Designing a minibinder against LolB

The site on LolB, an outer-membrane lipoprotein of Gammaproteobacteria, posed a mixed chemical problem. Its strands and loops placed an aromatic ring and small, uncharged residues among acidic side chains, with a lysine on a nearby helix. A binder had to cover the nonpolar surface while accommodating both kinds of charge. Every structure and outcome described here was computed, not measured.

Target sequence: MRFIMRVTTLSAALLLFGCASLPPEQYSSPVEVMHWELDGKLGIRAQGKAQSAFFNWQNHPDHFTISVHGPLGQGRSTLEEHLDGGVELRYDGNTYFAATPEKLMQRHLGWSFPIDNMRWWARGLPAPDSPIDNSQHGPTGELLSLSQAGWEIQYLRYQTVNGLSLPYKIAATRDDLQLTLLLKKWELQSQ

Starting binder, 94 residues: DSSSEESREEIRKGFRELFNLKKDPKKNIPLLIELYRRFLNSSSSSRDLKKAIRKTLIDHATKEHRPEIEKLYKESTDEEDRKFLKRLLKFLAQ

Backbone model:
């Protein structure tokens, strides 16, 4: 009787584990966060003109979708990297195709920033494939500033997301291009 | 295993050919299409080479190359190859 009840209890526990909603992703460090959805605001100053947009960024290691629109929902654009290769920009009722997102941004927006580096910079990390020209860290080890790949990055505010310290506000500059990113809501995802 | 080493050697040869063809990619699109055909429907081991060829085709192929790319699509059975070639054909038609 007692052994049968214990076996039944273990079986019920396995069923409960299999039927329950998966818990929110818990990562031990920002470097492990490879899959996310991120909502935020982007401020852009280029060539003496200032613009702002809201964005949604769905990120994976080898593909992404970034959507932007103006504060009133105007001017919606989508930049999508495909698993099979190539990048689409849907902009102003048209669809454009190129090998890299930077090429589409430069061609159609007149500016670009390195999406692959931003995958790391957005998490408060240096990009792995470029030399670090300079960096400064806070007392708890968080990156406060970074010079890399011709960009100057300032981490102006951090937030707690699922127990991790991730950036909330970033200022990034290169030449006369100035970007301010508000990384308002991270949703960390499992692989 | 000699067949695994032969496959790796073919991939290395493919990268060397790609490097040379990228010196004048607009002129060499027909040769890039033939290079892609050699690895069409191949295993995951050639995926990186095929991705590199895809980037060059995306940036430099024109609508005049559509007939050769359509022929390549008709020969394709691999899902990733077919999705790429179908997308490329769509964008060359605009």
């Amino acid at each position: 009787m007692r052994f049968i009840m214990r076996v039944t209890t273990l079986s019920a526990a396995l069923l409960l584990f299999g039927c329950a909603s998966l818990p929110p992703e818990q990562y031990s460090s920002p470097v492990e966060v490879m899959h996310w959805e991120l909502d935020g605001k982007l401020g852009i100053r280029a060539q003496g003109k200032a613009q702002s947009a809201f964005f949604n960024w769905q990120n994976h290691p080898d593909h992404f979708t970034i959507s932007v629109h103006g504060p009133l929902g105007q001017g919606r654009s989508t930049l999508e990297e495909h698993l099979d290769g190539g990048v689409e920009l849907r902009y102003d009722g048209n669809t454009y195709f190129a090998a890299t997102p930077e090429k589409l941004m430069q061609r159609h927006l007149g500016w670009s920033f390195p999406i692959d580096n931003m995958r790391w910079w957005a998490r408060g990390l240096p990009a792995p494939d470029s030399p670090i020209d300079n960096s400064q860290h806070g007392p708890t080890g968080e990156l406060l500033s970074l010079s890399q790949a011709g960009w100057e990055i300032q981490y102006l505010r951090y937030q707690t997301v699922n127990g991790l310290s991730l950036p909330y506000k970033i200022a990034a500059t290169r030449d006369d291009l100035q970007l301010t990113l508000l990384l308002k809501k991270w949703e960390l995802q499992s692989q | 295993d000699s067949s695994s080493e032969e496959s790796r050697e073919e991939i290395r040869k493919g990268f060397r050919e790609l490097f040379n063809l990228k010196k004048d990619p607009k002129k060499n699109i027909p040769l890039l299409i033939e290079l892609y055909r050699r690895f069409l429907n191949s295993s995951s081991s050639s995926r990186d080479l095929k991705k590199a060829i895809r980037k060059t085709l995306i940036d430099h192929a024109t609508k005049e190359h559509r007939p050769e790319i359509e022929k390549l699509y008709k020969e394709s059975t691999d899902e990733e190859d077919r999705k790429f070639l179908k997308r490329l054909l769509k964008f060359l038609a605009q």

The binder met the site with two helices. Helix 3 carried R54, K55, I58 and D59, and helix 5 carried E80, K83, R87 and F91. Each variant was built on and compared with the reference, the best design up to that point. Substitutions always refer to the binder.

1. Modeling suggested that, upon R87M/L88K, the binder lost much of its affinity. R87 had hydrogen-bonded to target H82, rested against that residue and F97, and formed a salt bridge with target D84, whereas L88 only grazed F97. Methionine can make neither polar interaction, a plausible cause, although the new lysine may also have mattered. No reliable pose emerged, and the starting design remained the reference.

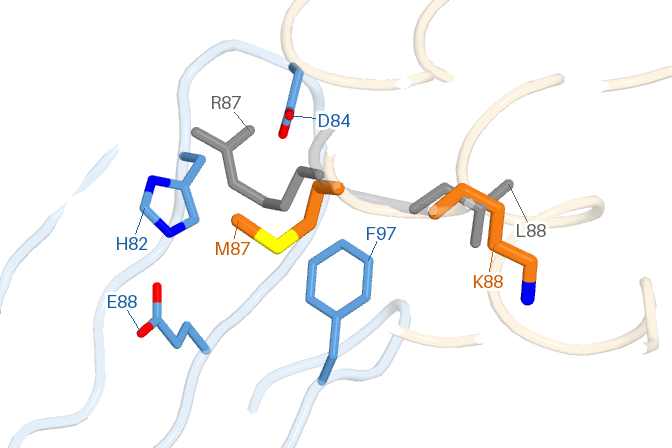
R87M/L88K with target H82, D84, E88 and F97; in close-ups, old side chains are gray, new ones orange and target residues blue. The close-ups each come from a single predicted structure, whose polar contacts are dashed; the text counts only contacts that most of the models share.

2. For the R87K/Q94H variant, we'd expect far weaker binding than for the reference. Lysine kept the charge at 87 but lacked arginine's flat guanidinium group, which can engage several partners at once. Q94, in a loop, had hardly met target T95. The complex could not be modeled convincingly, hinting that charge alone was insufficient at 87.

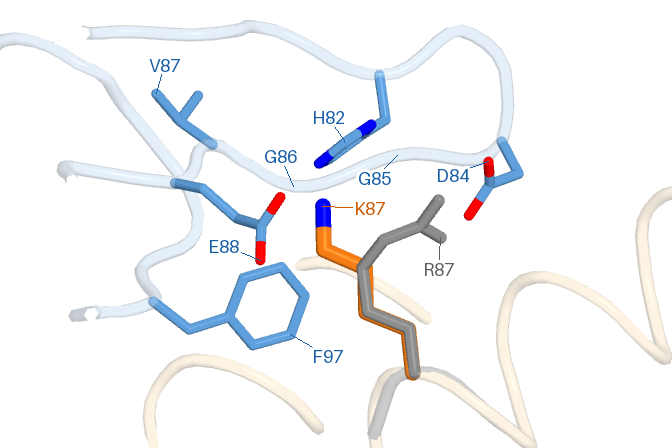
R87K with target H82, D84, E88 and F97.

3. When D59F/R87S was introduced, predicted binding declined sharply. D59 had formed a salt bridge with target K103 and a hydrogen bond to the backbone of A99. Phenylalanine could supply neither, and serine was probably too short to replace R87. With polar contacts removed from both helices, the uncertain placement could not be blamed on either alone.

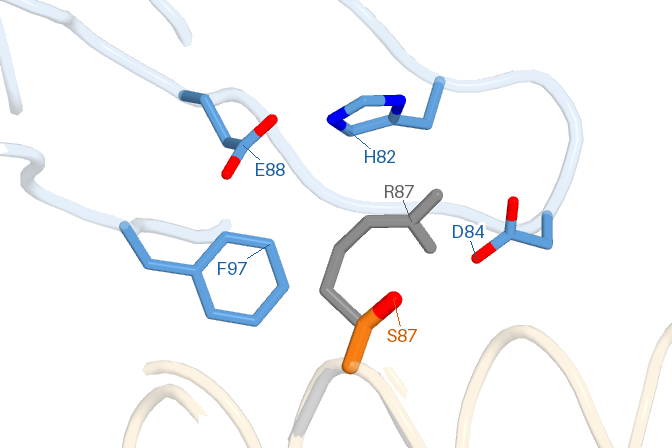
R87S with target H82, D84, E88 and F97.

4. Modeling suggested that, upon K55L/H65Q/E80D, the binder gained affinity. K55 had lain against target A99; leucine kept that contact and added G85, which binder K51 now also touched. D80 sat against target D84 as E80 had, and position 65, in helix 4, made no consistent contact before or after. A nonpolar side chain plausibly suited the glycine and alanine surface better than lysine, but no variant isolated that effect. All three substitutions were carried into the new reference.

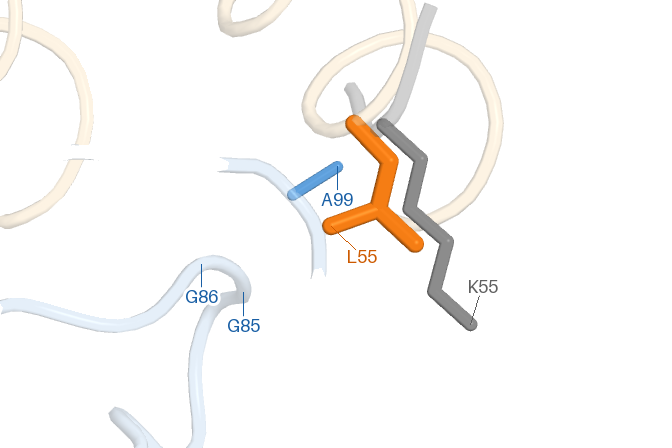
K55L with target G85, G86 and A99.

5. For the K51Y/R54N/Q94W variant, we'd expect binding well below the reference's. R54 had lain against target D84 and hydrogen-bonded to its backbone, which the shorter asparagine might not reach. Bulky rings also replaced K51, beside target G85, and the peripheral Q94. The model settled on no clear binding mode.

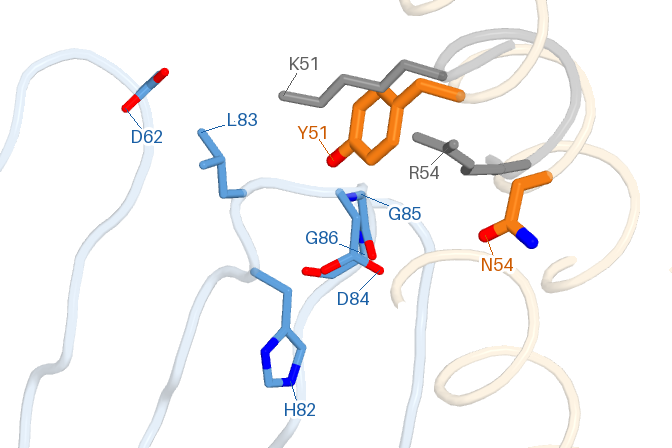
K51Y/R54N with target D62, L83, D84 and G85.

6. When D59V/L88I was introduced, predicted binding fell steeply, leaving no trustworthy pose. Valine had no carboxylate to offer target K103 or the A99 backbone. L88 had no lasting target contact in this reference, so suspicion fell on position 59, although both new residues were β-branched and could have destabilized their helices.

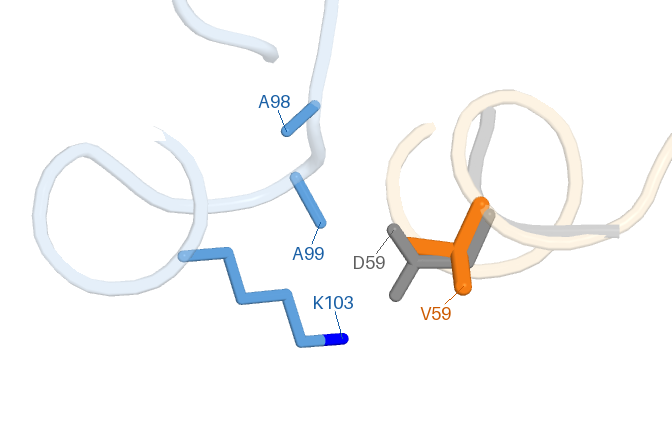
D59V with target A98, A99 and K103.

7. Modeling suggested that, upon K51M/L55Q/F91G, the binder lost considerable affinity and any well-defined placement. F91 had covered target E88, T95 and F97, and glycine removed its whole side chain while probably loosening the helix. Glutamine put a polar group where L55 had met target G85 and A99, and methionine removed the charge at 51. Lost packing was a likely contributor.

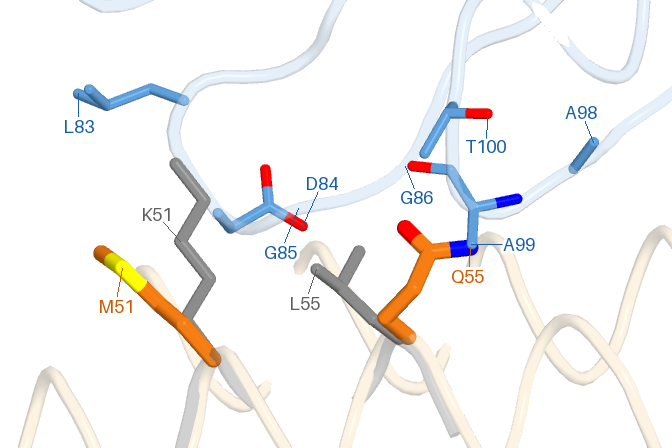
K51M/L55Q with target D84, G85, G86 and A99.

8. For the K51L/K83I/R87F variant, we'd expect much weaker binding than for the reference. Three basic residues near the acidic target D84 loop became hydrophobic. K83 had only brushed D84 and K51 had touched G85, but R87 had supplied a salt bridge and a hydrogen bond that phenylalanine could not. No dependable complex was obtained.

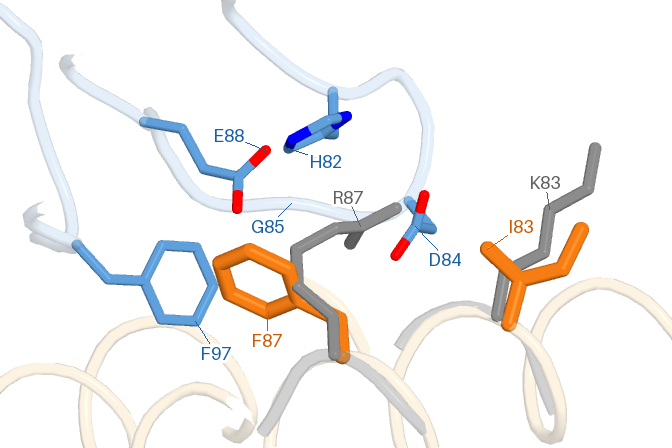
R87F/K83I with target H82, D84, E88 and F97.

9. When K51E/R54K/I58M was introduced, predicted binding dropped markedly. I58 had fitted against target F97 and A98, and methionine offered a longer, more flexible shape. Lysine altered the group that had bonded to the target D84 backbone, while glutamate at 51 brought negative charge toward that acidic loop. Without a credible pose, these explanations could not be separated.

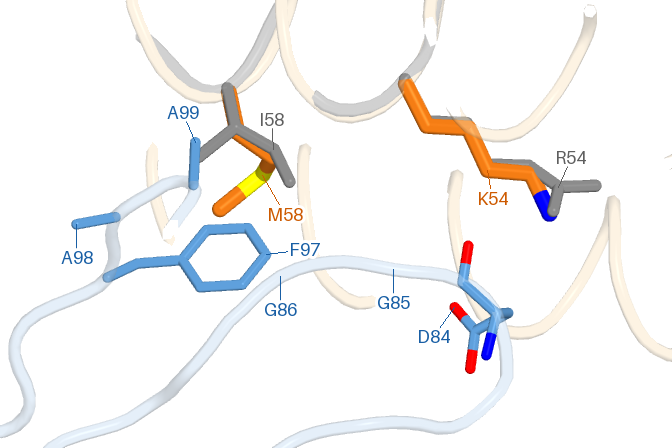
I58M/R54K with target D84, G85, F97 and A98.

10. Modeling suggested that, upon R54M/D59E/F91V, the binder's affinity fell greatly, and its position became uncertain. Methionine could not reproduce R54's hydrogen bond, and valine offered target E88, T95 and F97 less surface than F91. Glutamate preserved the charge facing target K103, but in this company its extra length could not be judged.

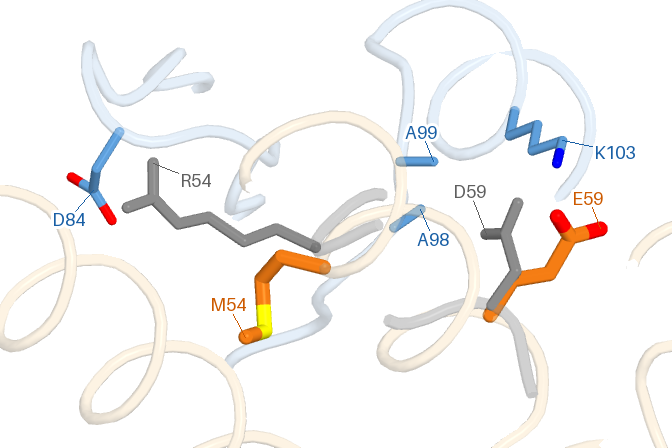
D59E/R54M with target D84, A98, A99 and K103.

11. For the R54K/D59Y/F91M variant, we'd expect binding far short of the reference's. Tyrosine gave up the salt bridge to target K103, methionine lacked the ring that had met target F97, and lysine again replaced the arginine beside target D84. Retaining charge at 54 and hydrophobicity at 91 did not suffice for a convincing pose.

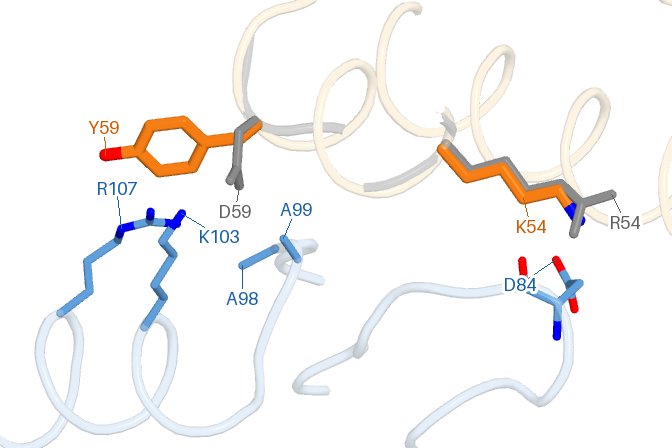
D59Y/R54K with target D84, A99, K103 and R107.

12. When D59L/R87T was introduced, predicted binding weakened drastically, with no stable docking solution. Leucine roughly matched aspartate's shape without its charge, and threonine lacked arginine's charge and reach. As in variant 3, the salt bridges to target K103 and D84 were removed together, which probably explained the similar result.

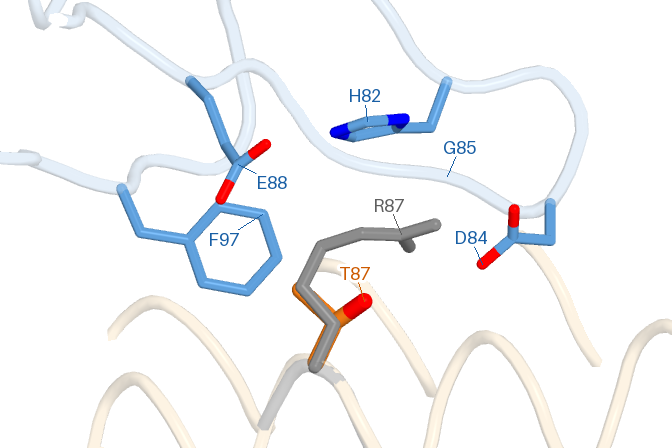
R87T with target H82, D84, E88 and F97.

13. Modeling suggested that, upon D80R/F84R, the binder lost a great deal of affinity. Binder D80 had touched target D84, and the backbone of binder F84 had hydrogen-bonded to it. Arginines might have complemented that acid, and a backbone bond need not depend on the side chain, so the old contacts did not explain the unresolved pose. Removing the phenyl ring may have disturbed the binder's own packing.

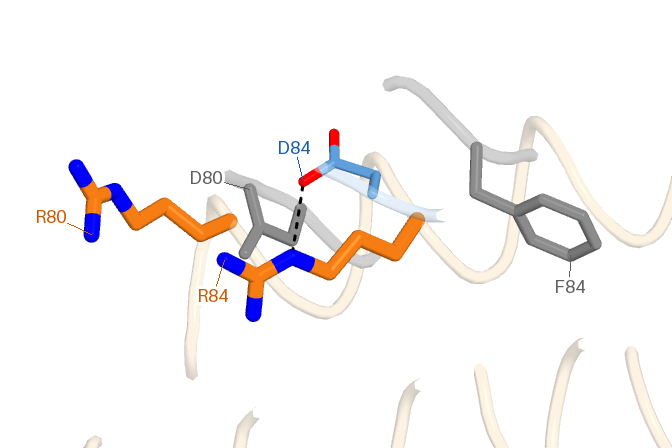
F84R/D80R with target D84.

14. For the I58V/D59G variant, we'd expect substantially weaker binding than for the reference. Valine trimmed the side chain lying against target F97 and A98, while glycine removed the partner for target K103 and probably made helix 3 more flexible. The binder could no longer be placed reliably.

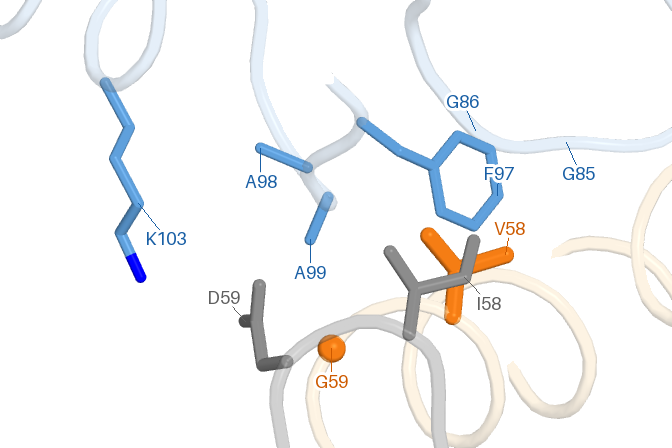
I58V/D59G with target F97, A98, A99 and K103.

15. When K51S/K83Y/F84A was introduced, predicted binding deteriorated severely, and the pose was ambiguous. Serine shortened the side chain beside target G85, and tyrosine replaced a lysine at the fringe of target D84. Alanine could still have made binder F84's backbone hydrogen bond, so, as in variant 13, the missing ring may have had a structural role.

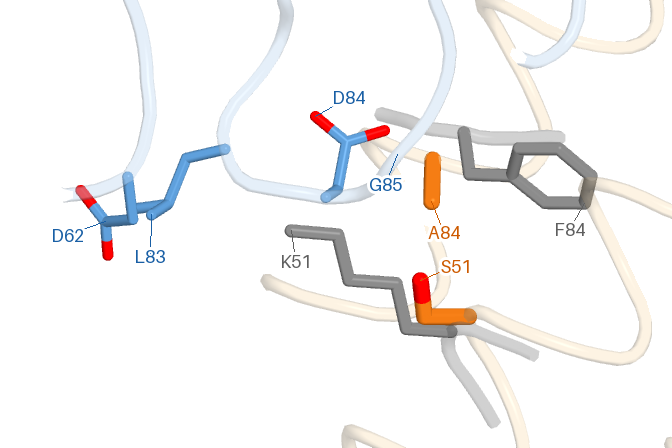
K51S/F84A with target D62, L83, D84 and G85.

16. Modeling suggested that, upon K86E/A93P, the binder gained affinity. Neither position, 86 in helix 5 or 93 in the following loop, contacted the target consistently before or after. Elsewhere, I58 extended its packing to target A99 and R87 added a salt bridge to target E88, while D59 lost its hydrogen bond to the A99 backbone. The effect was presumably indirect, perhaps a small shift in how the helices sat. Both substitutions were carried into the new reference.

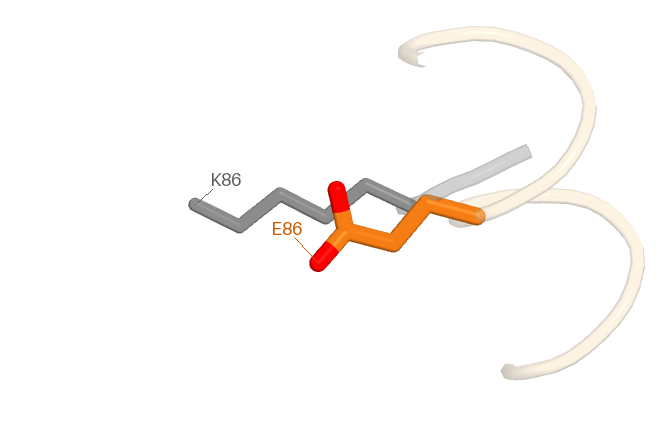
K86E, with no target residue close enough to be drawn.

17. For the K51Y/R87M variant, we'd expect binding to be far weaker than the reference's. K51 had by then acquired a hydrogen bond to the backbone of target D62, and R87 bridged both target D84 and E88 while bonding to H82. Methionine could not sustain that network, and tyrosine was an unlikely mimic of lysine. No well-supported pose resulted, and the reference stood.

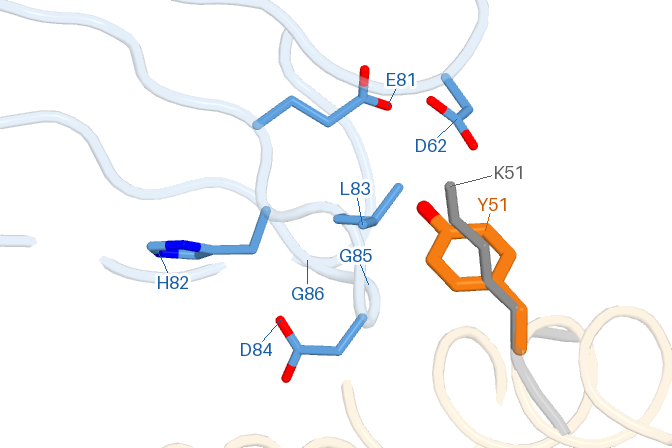
K51Y with target D62, L83, D84 and G85.

The best design was variant 16, which differed from the start by K55L/H65Q/E80D/K86E/A93P. It had a confidently modeled interface and was predicted to bind far better than the starting binder.

Final sequence: DSSSEESREEIRKGFRELFNLKKDPKKNIPLLIELYRRFLNSSSSSRDLKKAIRLTLIDHATKEQRPEIEKLYKESTDEDDRKFLERLLKFLPQ

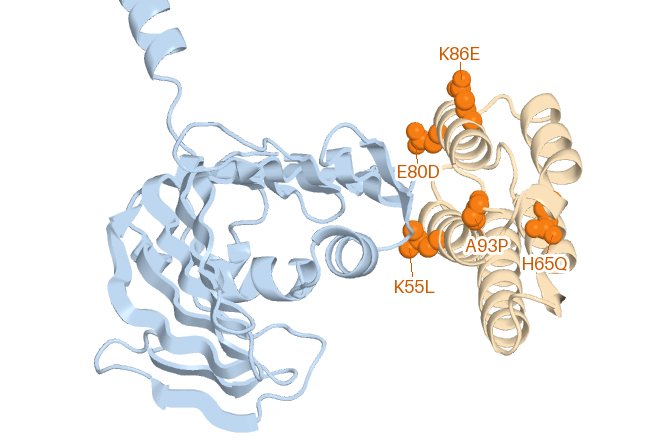
The final complex, with the target pale blue, the binder pale orange and side chains that differ from the start as orange spheres.

The predictions favored a nonpolar patch flanked by specific polar contacts, though every variant combined substitutions, so individual preferences remain inferences. On helix 5, they favored arginine at 87, reaching target H82, D84 and E88, an aromatic ring at 91 over target E88, T95 and F97, and retention of binder F84. On helix 3, they favored leucine at 55 and isoleucine at 58 against target G85 and F97 through A99. Around these lay K51 and R54, bonding to the backbones of target D62 and D84, and aspartate at 59, whose salt bridge to target K103 persisted when its backbone hydrogen bond did not. The predictions argued against making these charged positions hydrophobic, shrinking the packing residues, putting glycine in either helix, or assuming that lysine could stand in for arginine.